# Interface mutations in a minibinder against a Tardiphaga DUF982 protein

The starting design is a helical minibinder of 94 residues that lies against a helix and the following loop of its target, a DUF982 domain-containing protein from Tardiphaga.

Target sequence: MIFEPIRLMPGAPGQPPAKDRTIFSLLAAIRWVQRYVNSEAKTTPRWVKLIAVLNDATAGRIDPPEVRTALHVALMAEGWAMPDELEQPHVFQSAAPNDS

Starting design: MSKLRKATLEMLRDFKKTRPEFAKSLIKYFKAIFRSPNPSDKKVKNLAKIFLAYLVAKGEAAEYTEERVEKIKEEFRKMIKEEAEEFLKDLDKI

The two are predicted to dock like this:
Amino acid sequence: MIFEPIRLMPGAPGQPPAKDRTIFSLLAAIRWVQRYVNSEAKTTPRWVKLIAVLNDATAGRIDPPEVRTALHVALMAEGWAMPDELEQPHVFQSAAPNDS
Amino acid sequence: MSKLRKATLEMLRDFKKTRPEFAKSLIKYFKAIFRSPNPSDKKVKNLAKIFLAYLVAKGEAAEYTEERVEKIKEEFRKMIKEEAEEFLKDLDKI
């Protein structure tokens, strides 16, 4: 499952190579949450709701745009993503998939 | 000043404390939209999305729903029409 990329802010967890600055697949979203959202945070309503959406998506019950929205909401609330950017003049970004 | 304008300034001040680089970017985004004579529905809806996400995270709203996003978007549209000049001054001082 692939969705429109979400760009992480520079201060977001996992500040590694440039290819990790975006999340655009269900598998990448699951792995990111598992790695960087601690156990205490996972009990909060924000992250509980996202995790439920990710689980439903793995079962095929949720479409890619809804997964993206739930992930984007959680990231924006933490200050780890901006609202969707205004139009950019046809800038091509690397298309390396986040799936492993 | 409207309740939304006051609450939005509170949100931006909170982000300034915890995520100063994010707050700078978010303030620029608010300024661009409020300076625009006819901002797109998508752009105004994005303001509503982050505002509602913030309220849910703070415990001031029960849940994030599309119905609530649309209501807040309409309130931002009213604020753009009626308070843009004053709000832009607030953003310059924040």

All structures and binding effects here are computed, not measured, and may be mistaken.

The binder's Phe15, Arg19 and Phe22 gather around target Gly79, while its Ser25, Leu26, Tyr29, Lys43 and Asn46 follow the target loop from Met82 to Leu86. Binder Ile50, Ala53 and Tyr64 meet the target helix at Met76, Ala77 and Val73, respectively. Each step mutates the template, the best binder so far.

## 1. F22Y/A62S

Binder Phe22 rests against target Met9, Gly79, Ala81 and Met82, and binder Ala62 grazes target Lys49. For F22Y/A62S, the predicted outcome is a loss of affinity. No reliable pose emerges. Both mutations add a hydroxyl group, but this step cannot separate their effects.

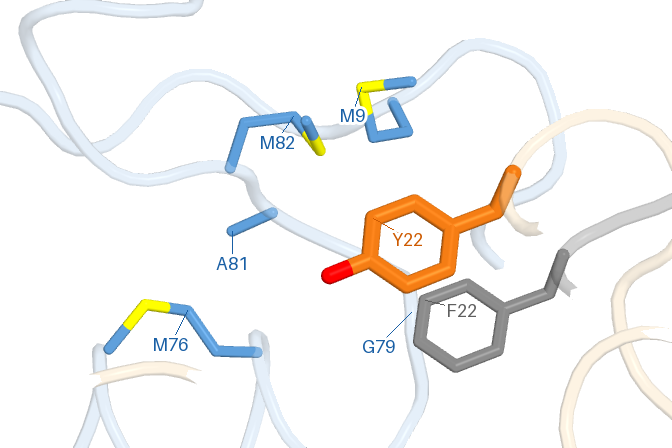
F22Y near target Met9, Gly79 and Met82, with the old side chain gray, the new one orange and target residues blue. The close-ups each come from a single predicted structure, whose polar contacts are dashed; the text goes by what most predictions agree on, which may be fewer bonds.

## 2. Y29N

Tyr29, in the binder's second helix, lies on target Pro83 and Leu86 and hydrogen-bonds to the Asp84 backbone. Upon Y29N, the complex is predicted to form more readily, and the variant becomes the template. Asn29 keeps target Leu86 and bonds to the Glu87 backbone instead. The short amide may suit this loop better, although contacts also shift elsewhere.

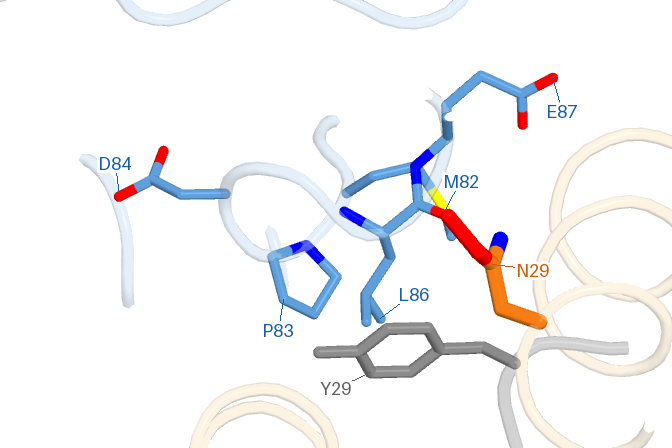
Y29N near target Pro83, Asp84, Leu86 and Glu87.

## 3. F15E

Phe15, in the binder's first helix, covers target Ala77 and Gly79. Grafting F15E onto the template greatly loosens its predicted grip. The variant cannot be placed with confidence. Glycine leaves backbone exposed for a ring to cover, and burying a carboxylate there is probably costly.

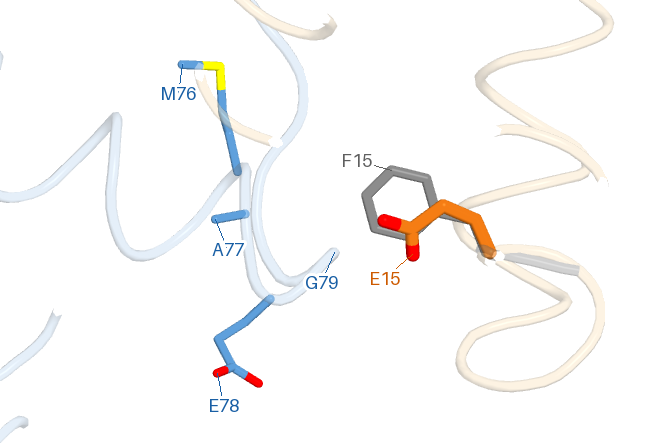
F15E near target Ala77, Glu78 and Gly79.

## 4. F22Y

Binder Phe22 now touches target Met9, Gly79 and Met82. After F22Y alone, the computed affinity is lower. Tyr22 keeps these partners, adds target Ala81 and hydrogen-bonds to the Met76 and Ala81 backbones. The new bonds may not repay the cost of accommodating the hydroxyl and stripping away its water.

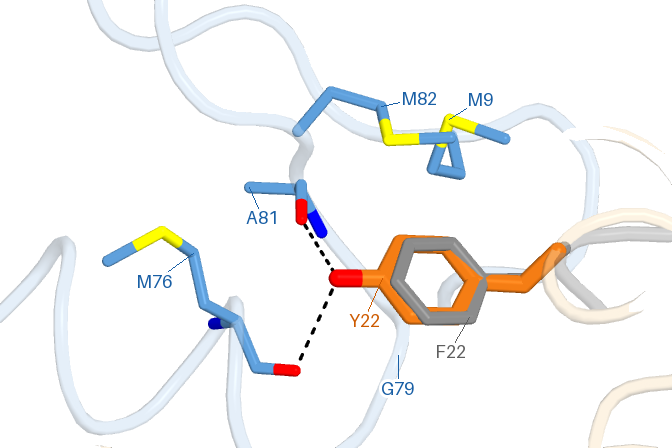
F22Y near target Met76, Ala81 and Met82.

## 5. N29Q/R68S

Binder Asn29 holds target Leu86 and the Glu87 backbone, whereas Arg68, in the binder's fourth helix, has no stable partner on the target. For N29Q/R68S, the prediction is a loss of affinity. Neither new residue keeps a lasting contact. Glutamine's extra methylene plausibly misplaces the amide, though R68S may contribute.

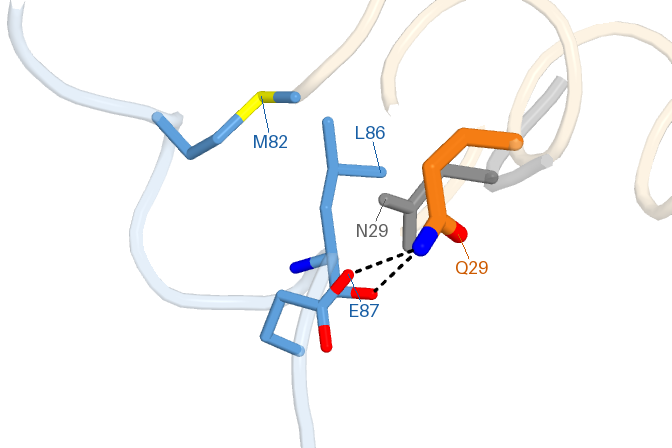
N29Q near target Leu86 and Glu87.

## 6. A53L

Ala53, in the binder's third helix, sits against target Val73 and Met76. With A53L, the complex is expected to form far less readily. No dependable pose is found. The helices probably approach too closely to admit leucine, however well its chemistry matches the surface.

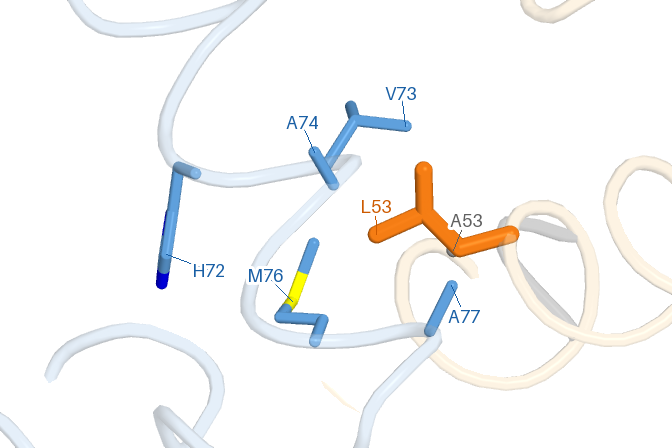
A53L near target Val73, Met76 and Ala77.

## 7. A32R/I50V

Binder Ala32 makes no persistent target contact, while binder Ile50 leans on target Met76 and Pro83. Adding A32R/I50V improves the modelled grip, and both mutations are carried forward. Val50 keeps the same partners and Arg32 gains no steady one, so the contacts neither explain the gain nor assign it to one mutation.

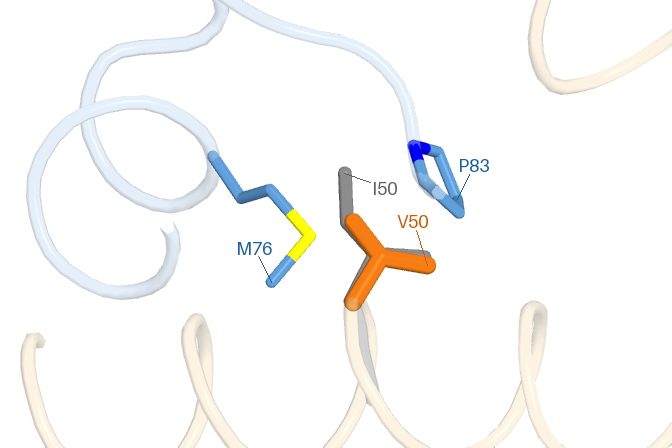
I50V near target Met76 and Pro83.

## 8. L26V/S40T

Leu26, in the binder's second helix, contacts target Met82; Ser40, in a binder loop, has no regular partner. After L26V/S40T, the predicted affinity is much lower. The pose is uncertain. Valine is shorter and less suited to a helix, which could weaken the methionine contact, but a role for S40T cannot be excluded.

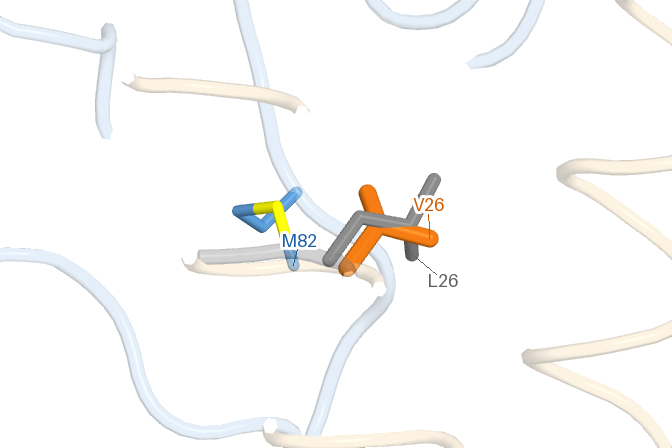
L26V near target Met82.

## 9. E21A/A53Q

Binder Glu21 skims target Met9 and Gly11, and binder Ala53 abuts target Val73 and Met76. For E21A/A53Q, a large loss of affinity is predicted. The binder sits differently: Ala21 has no stable contact, while Gln53 touches target Met9, Met76 and Gly79 and bonds to the Met76 and Ala81 backbones. As with leucine, added bulk may prevent the original fit.

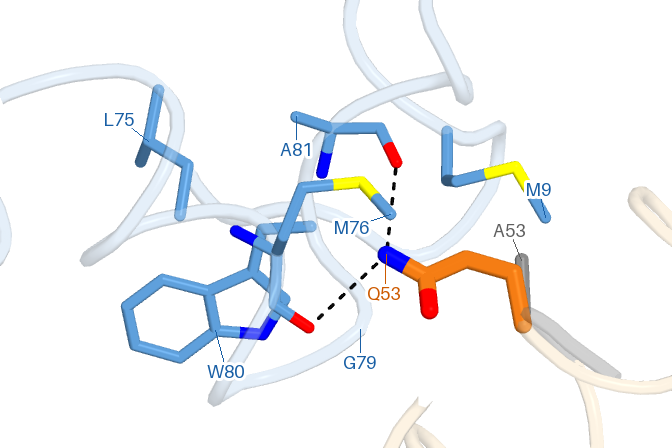
A53Q near target Met9, Met76, Gly79 and Ala81.

## 10. F22S/Y64L

Binder Phe22 lies among target Met9, Gly79 and Met82, and Tyr64 reaches from a binder loop to target Thr69 and Val73. Upon F22S/Y64L, the modelled complex forms far less readily. It lacks a convincing pose. Removing two rings presumably sacrifices packing at both sites, in unknown proportions.

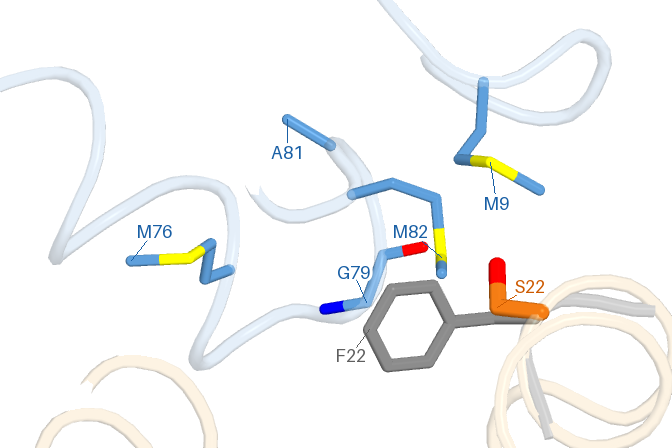
F22S near target Met9, Gly79 and Met82.

## 11. E21R/K42Y

Binder Glu21 only brushes target Met9 and Gly11, and binder Lys42 has no lasting contact. Introducing E21R/K42Y loosens the template's predicted grip. Arg21 grazes target Met9, Pro10 and Gly11, and Tyr42 just reaches target Glu85. Such marginal contacts leave the loss unexplained.

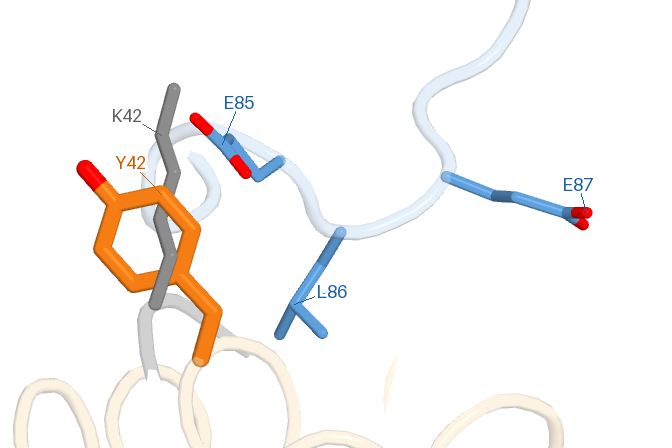
K42Y near target Glu85, Leu86 and Glu87.

## 12. A62I

Ala62, in a binder loop, makes glancing contact with target Lys49. After A62I, the computed affinity is about the same, and the template is retained. Ile62 hydrogen-bonds to that lysine through backbone, so the larger side chain seems to add little.

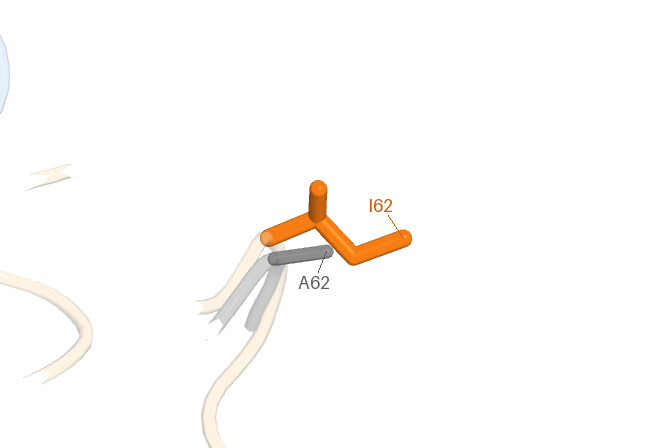
A62I, with no target residue near enough to be drawn.

## 13. Y64L

Binder Tyr64 spans Thr69 and Val73 on the target helix. For Y64L alone, the predicted outcome is a large loss of affinity. Leu64 retains only target Val73, suggesting that the ring's reach is needed to cover both helical turns. This mutation could account for much of the loss in step 10.

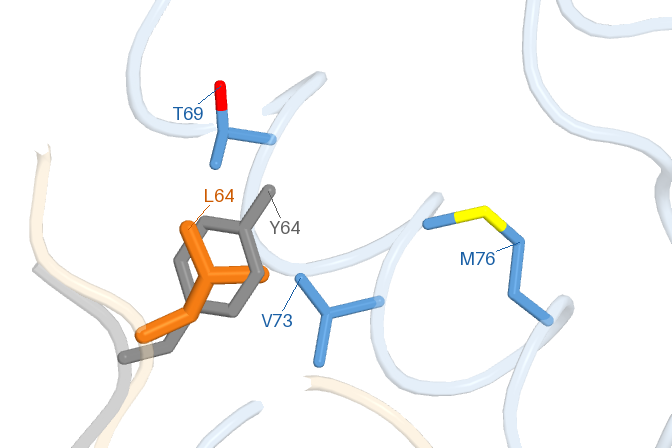
Y64L near target Thr69 and Val73.

## 14. N46H

Asn46, in the binder's third helix, touches target Pro83 and hydrogen-bonds to the Asp84 backbone. With N46H, the complex is predicted to form much less readily. No trustworthy pose results. The target loop may pass too close to accommodate a rigid imidazole ring.

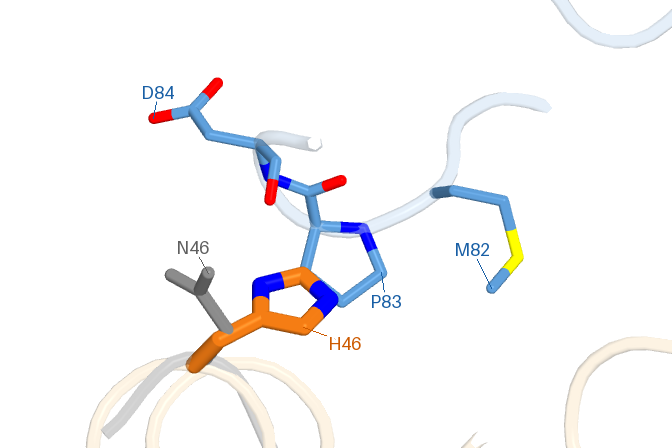
N46H near target Pro83 and Asp84.

## 15. L26D

Binder Leu26 makes a nonpolar contact with target Met82. Grafting L26D onto the template sharply weakens its modelled grip. The variant has no well-defined placement. Aspartate is a poor partner for methionine and, like valine, offers less reach and helix stability than leucine, which may explain the loss.

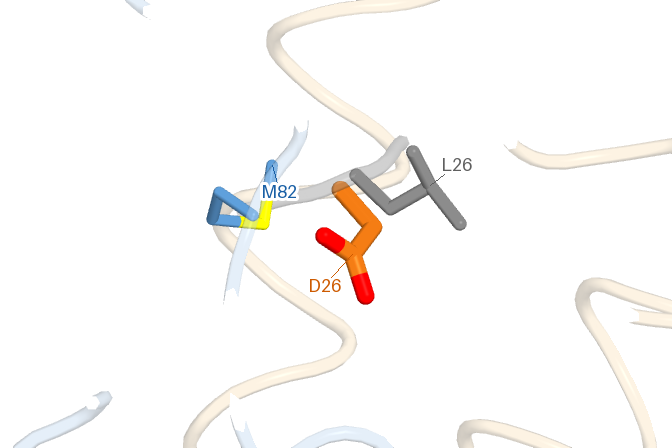
L26D near target Met82.

## 16. F22W

The ring of binder Phe22 meets target Gly79 and two methionines, Met9 and Met82. After F22W, the expected affinity is far lower. No reliable pose is obtained. Together with the tyrosine result, this suggests a site with little room beyond a phenyl ring.

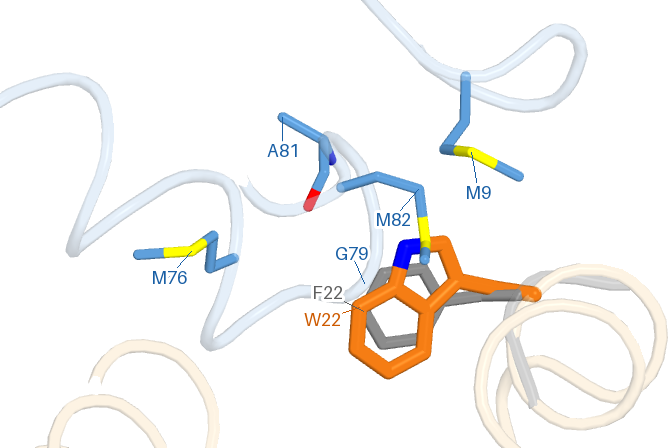
F22W near target Met9, Gly79 and Met82.

## 17. R32K

Arg32, in the binder's second helix, has no sustained target contact. For R32K, the prediction is essentially no change in affinity, so arginine stays. Lys32 forms a salt bridge with target Glu87, while binder Leu26 loses target Met82. The changes may cancel, or the ion pair may be worth little in water.

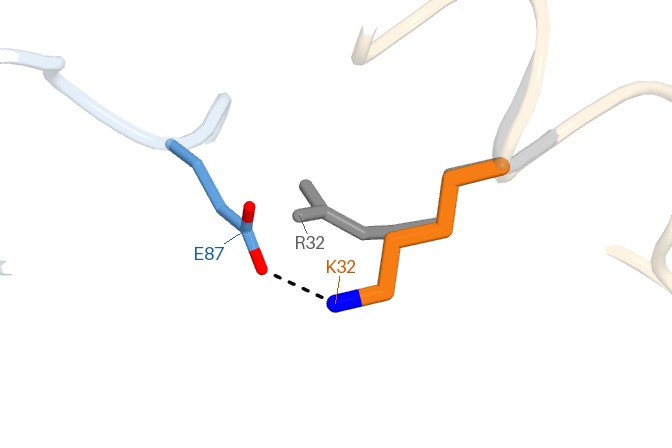
R32K near target Glu87.

## 18. F22A

Binder Phe22 still bridges target Met9, Gly79 and Met82. Upon F22A, the complex is expected to form far less readily. Its pose cannot be established. A methyl group probably leaves the site unfilled, implying that the ring itself supplies important packing.

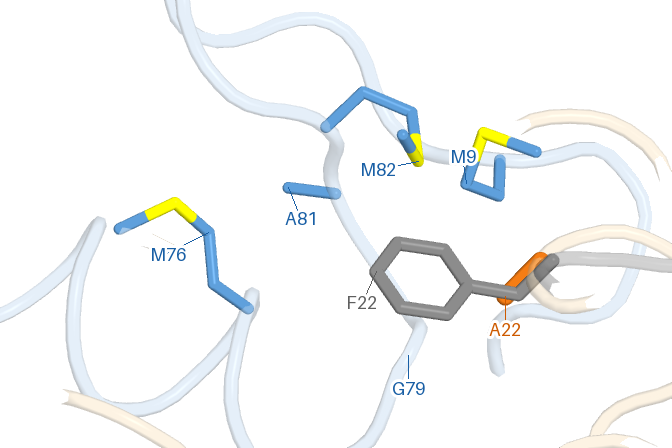
F22A near target Met9, Gly79 and Met82.

## 19. N46G

Binder Asn46 rests on target Pro83 and bonds to the Asp84 backbone. Adding N46G greatly improves the predicted grip, and the variant becomes the template. Gly46 only skims the loop, but binder Leu47 gains target Leu86, and binder Lys49 gains target Pro83 and Glu85. Binder Ser25 and Val50 release target Met82 and Met76, respectively. Removing the side chain may let the loop settle against the third helix, outweighing the lost hydrogen bond; such crowding would also explain the histidine result.

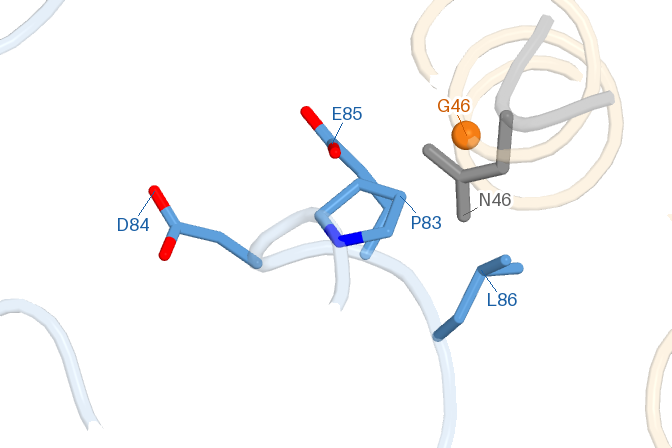
N46G near target Pro83, Asp84, Glu85 and Leu86.

## What the target wants from a binder

The best design overall carries Y29N/A32R/N46G/I50V and is predicted to bind far better than the start, with a confidently modelled interface.

Final design: MSKLRKATLEMLRDFKKTRPEFAKSLIKNFKRIFRSPNPSDKKVKGLAKVFLAYLVAKGEAAEYTEERVEKIKEEFRKMIKEEAEEFLKDLDKI

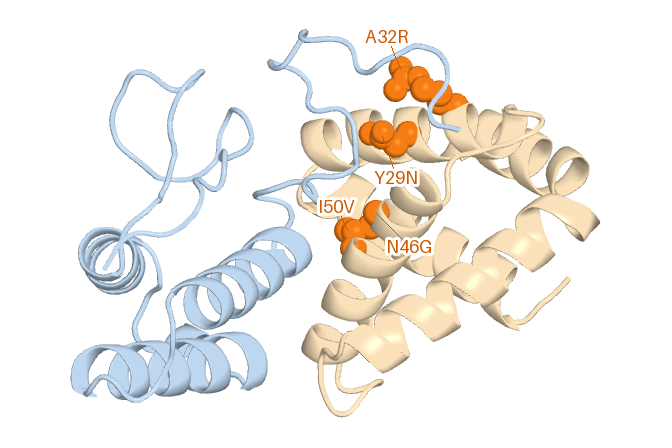
The final complex, with the target pale blue, the binder pale orange and side chains that differ from the start as orange spheres.

The predictions favor aromatic and nonpolar side chains at four binder positions: Phe15 over target Ala77 and Gly79, Phe22 among target Met9, Gly79 and Met82, Leu26 on target Met82, and Tyr64 across target Thr69 and Val73. Where the chains appear to approach closely, they favor small residues, with alanine at binder position 53 and glycine at 46.

Along the target loop, they favor a short amide at binder position 29, bonded to the target's Glu87 backbone. Salt bridges from binder Arg19 to target Glu78 and from binder Lys49 to target Glu85 complete the model, though neither is tested separately. Binder Arg32 and Val50 are supported only as a pair, and lysine serves about equally at 32.

The predictions disfavor acidic residues at binder positions 15 and 26, every tested replacement of Phe22, leucine at 64, and added bulk at 46 or 53. On this target, close steric fit appears to matter more than additional hydrogen bonds.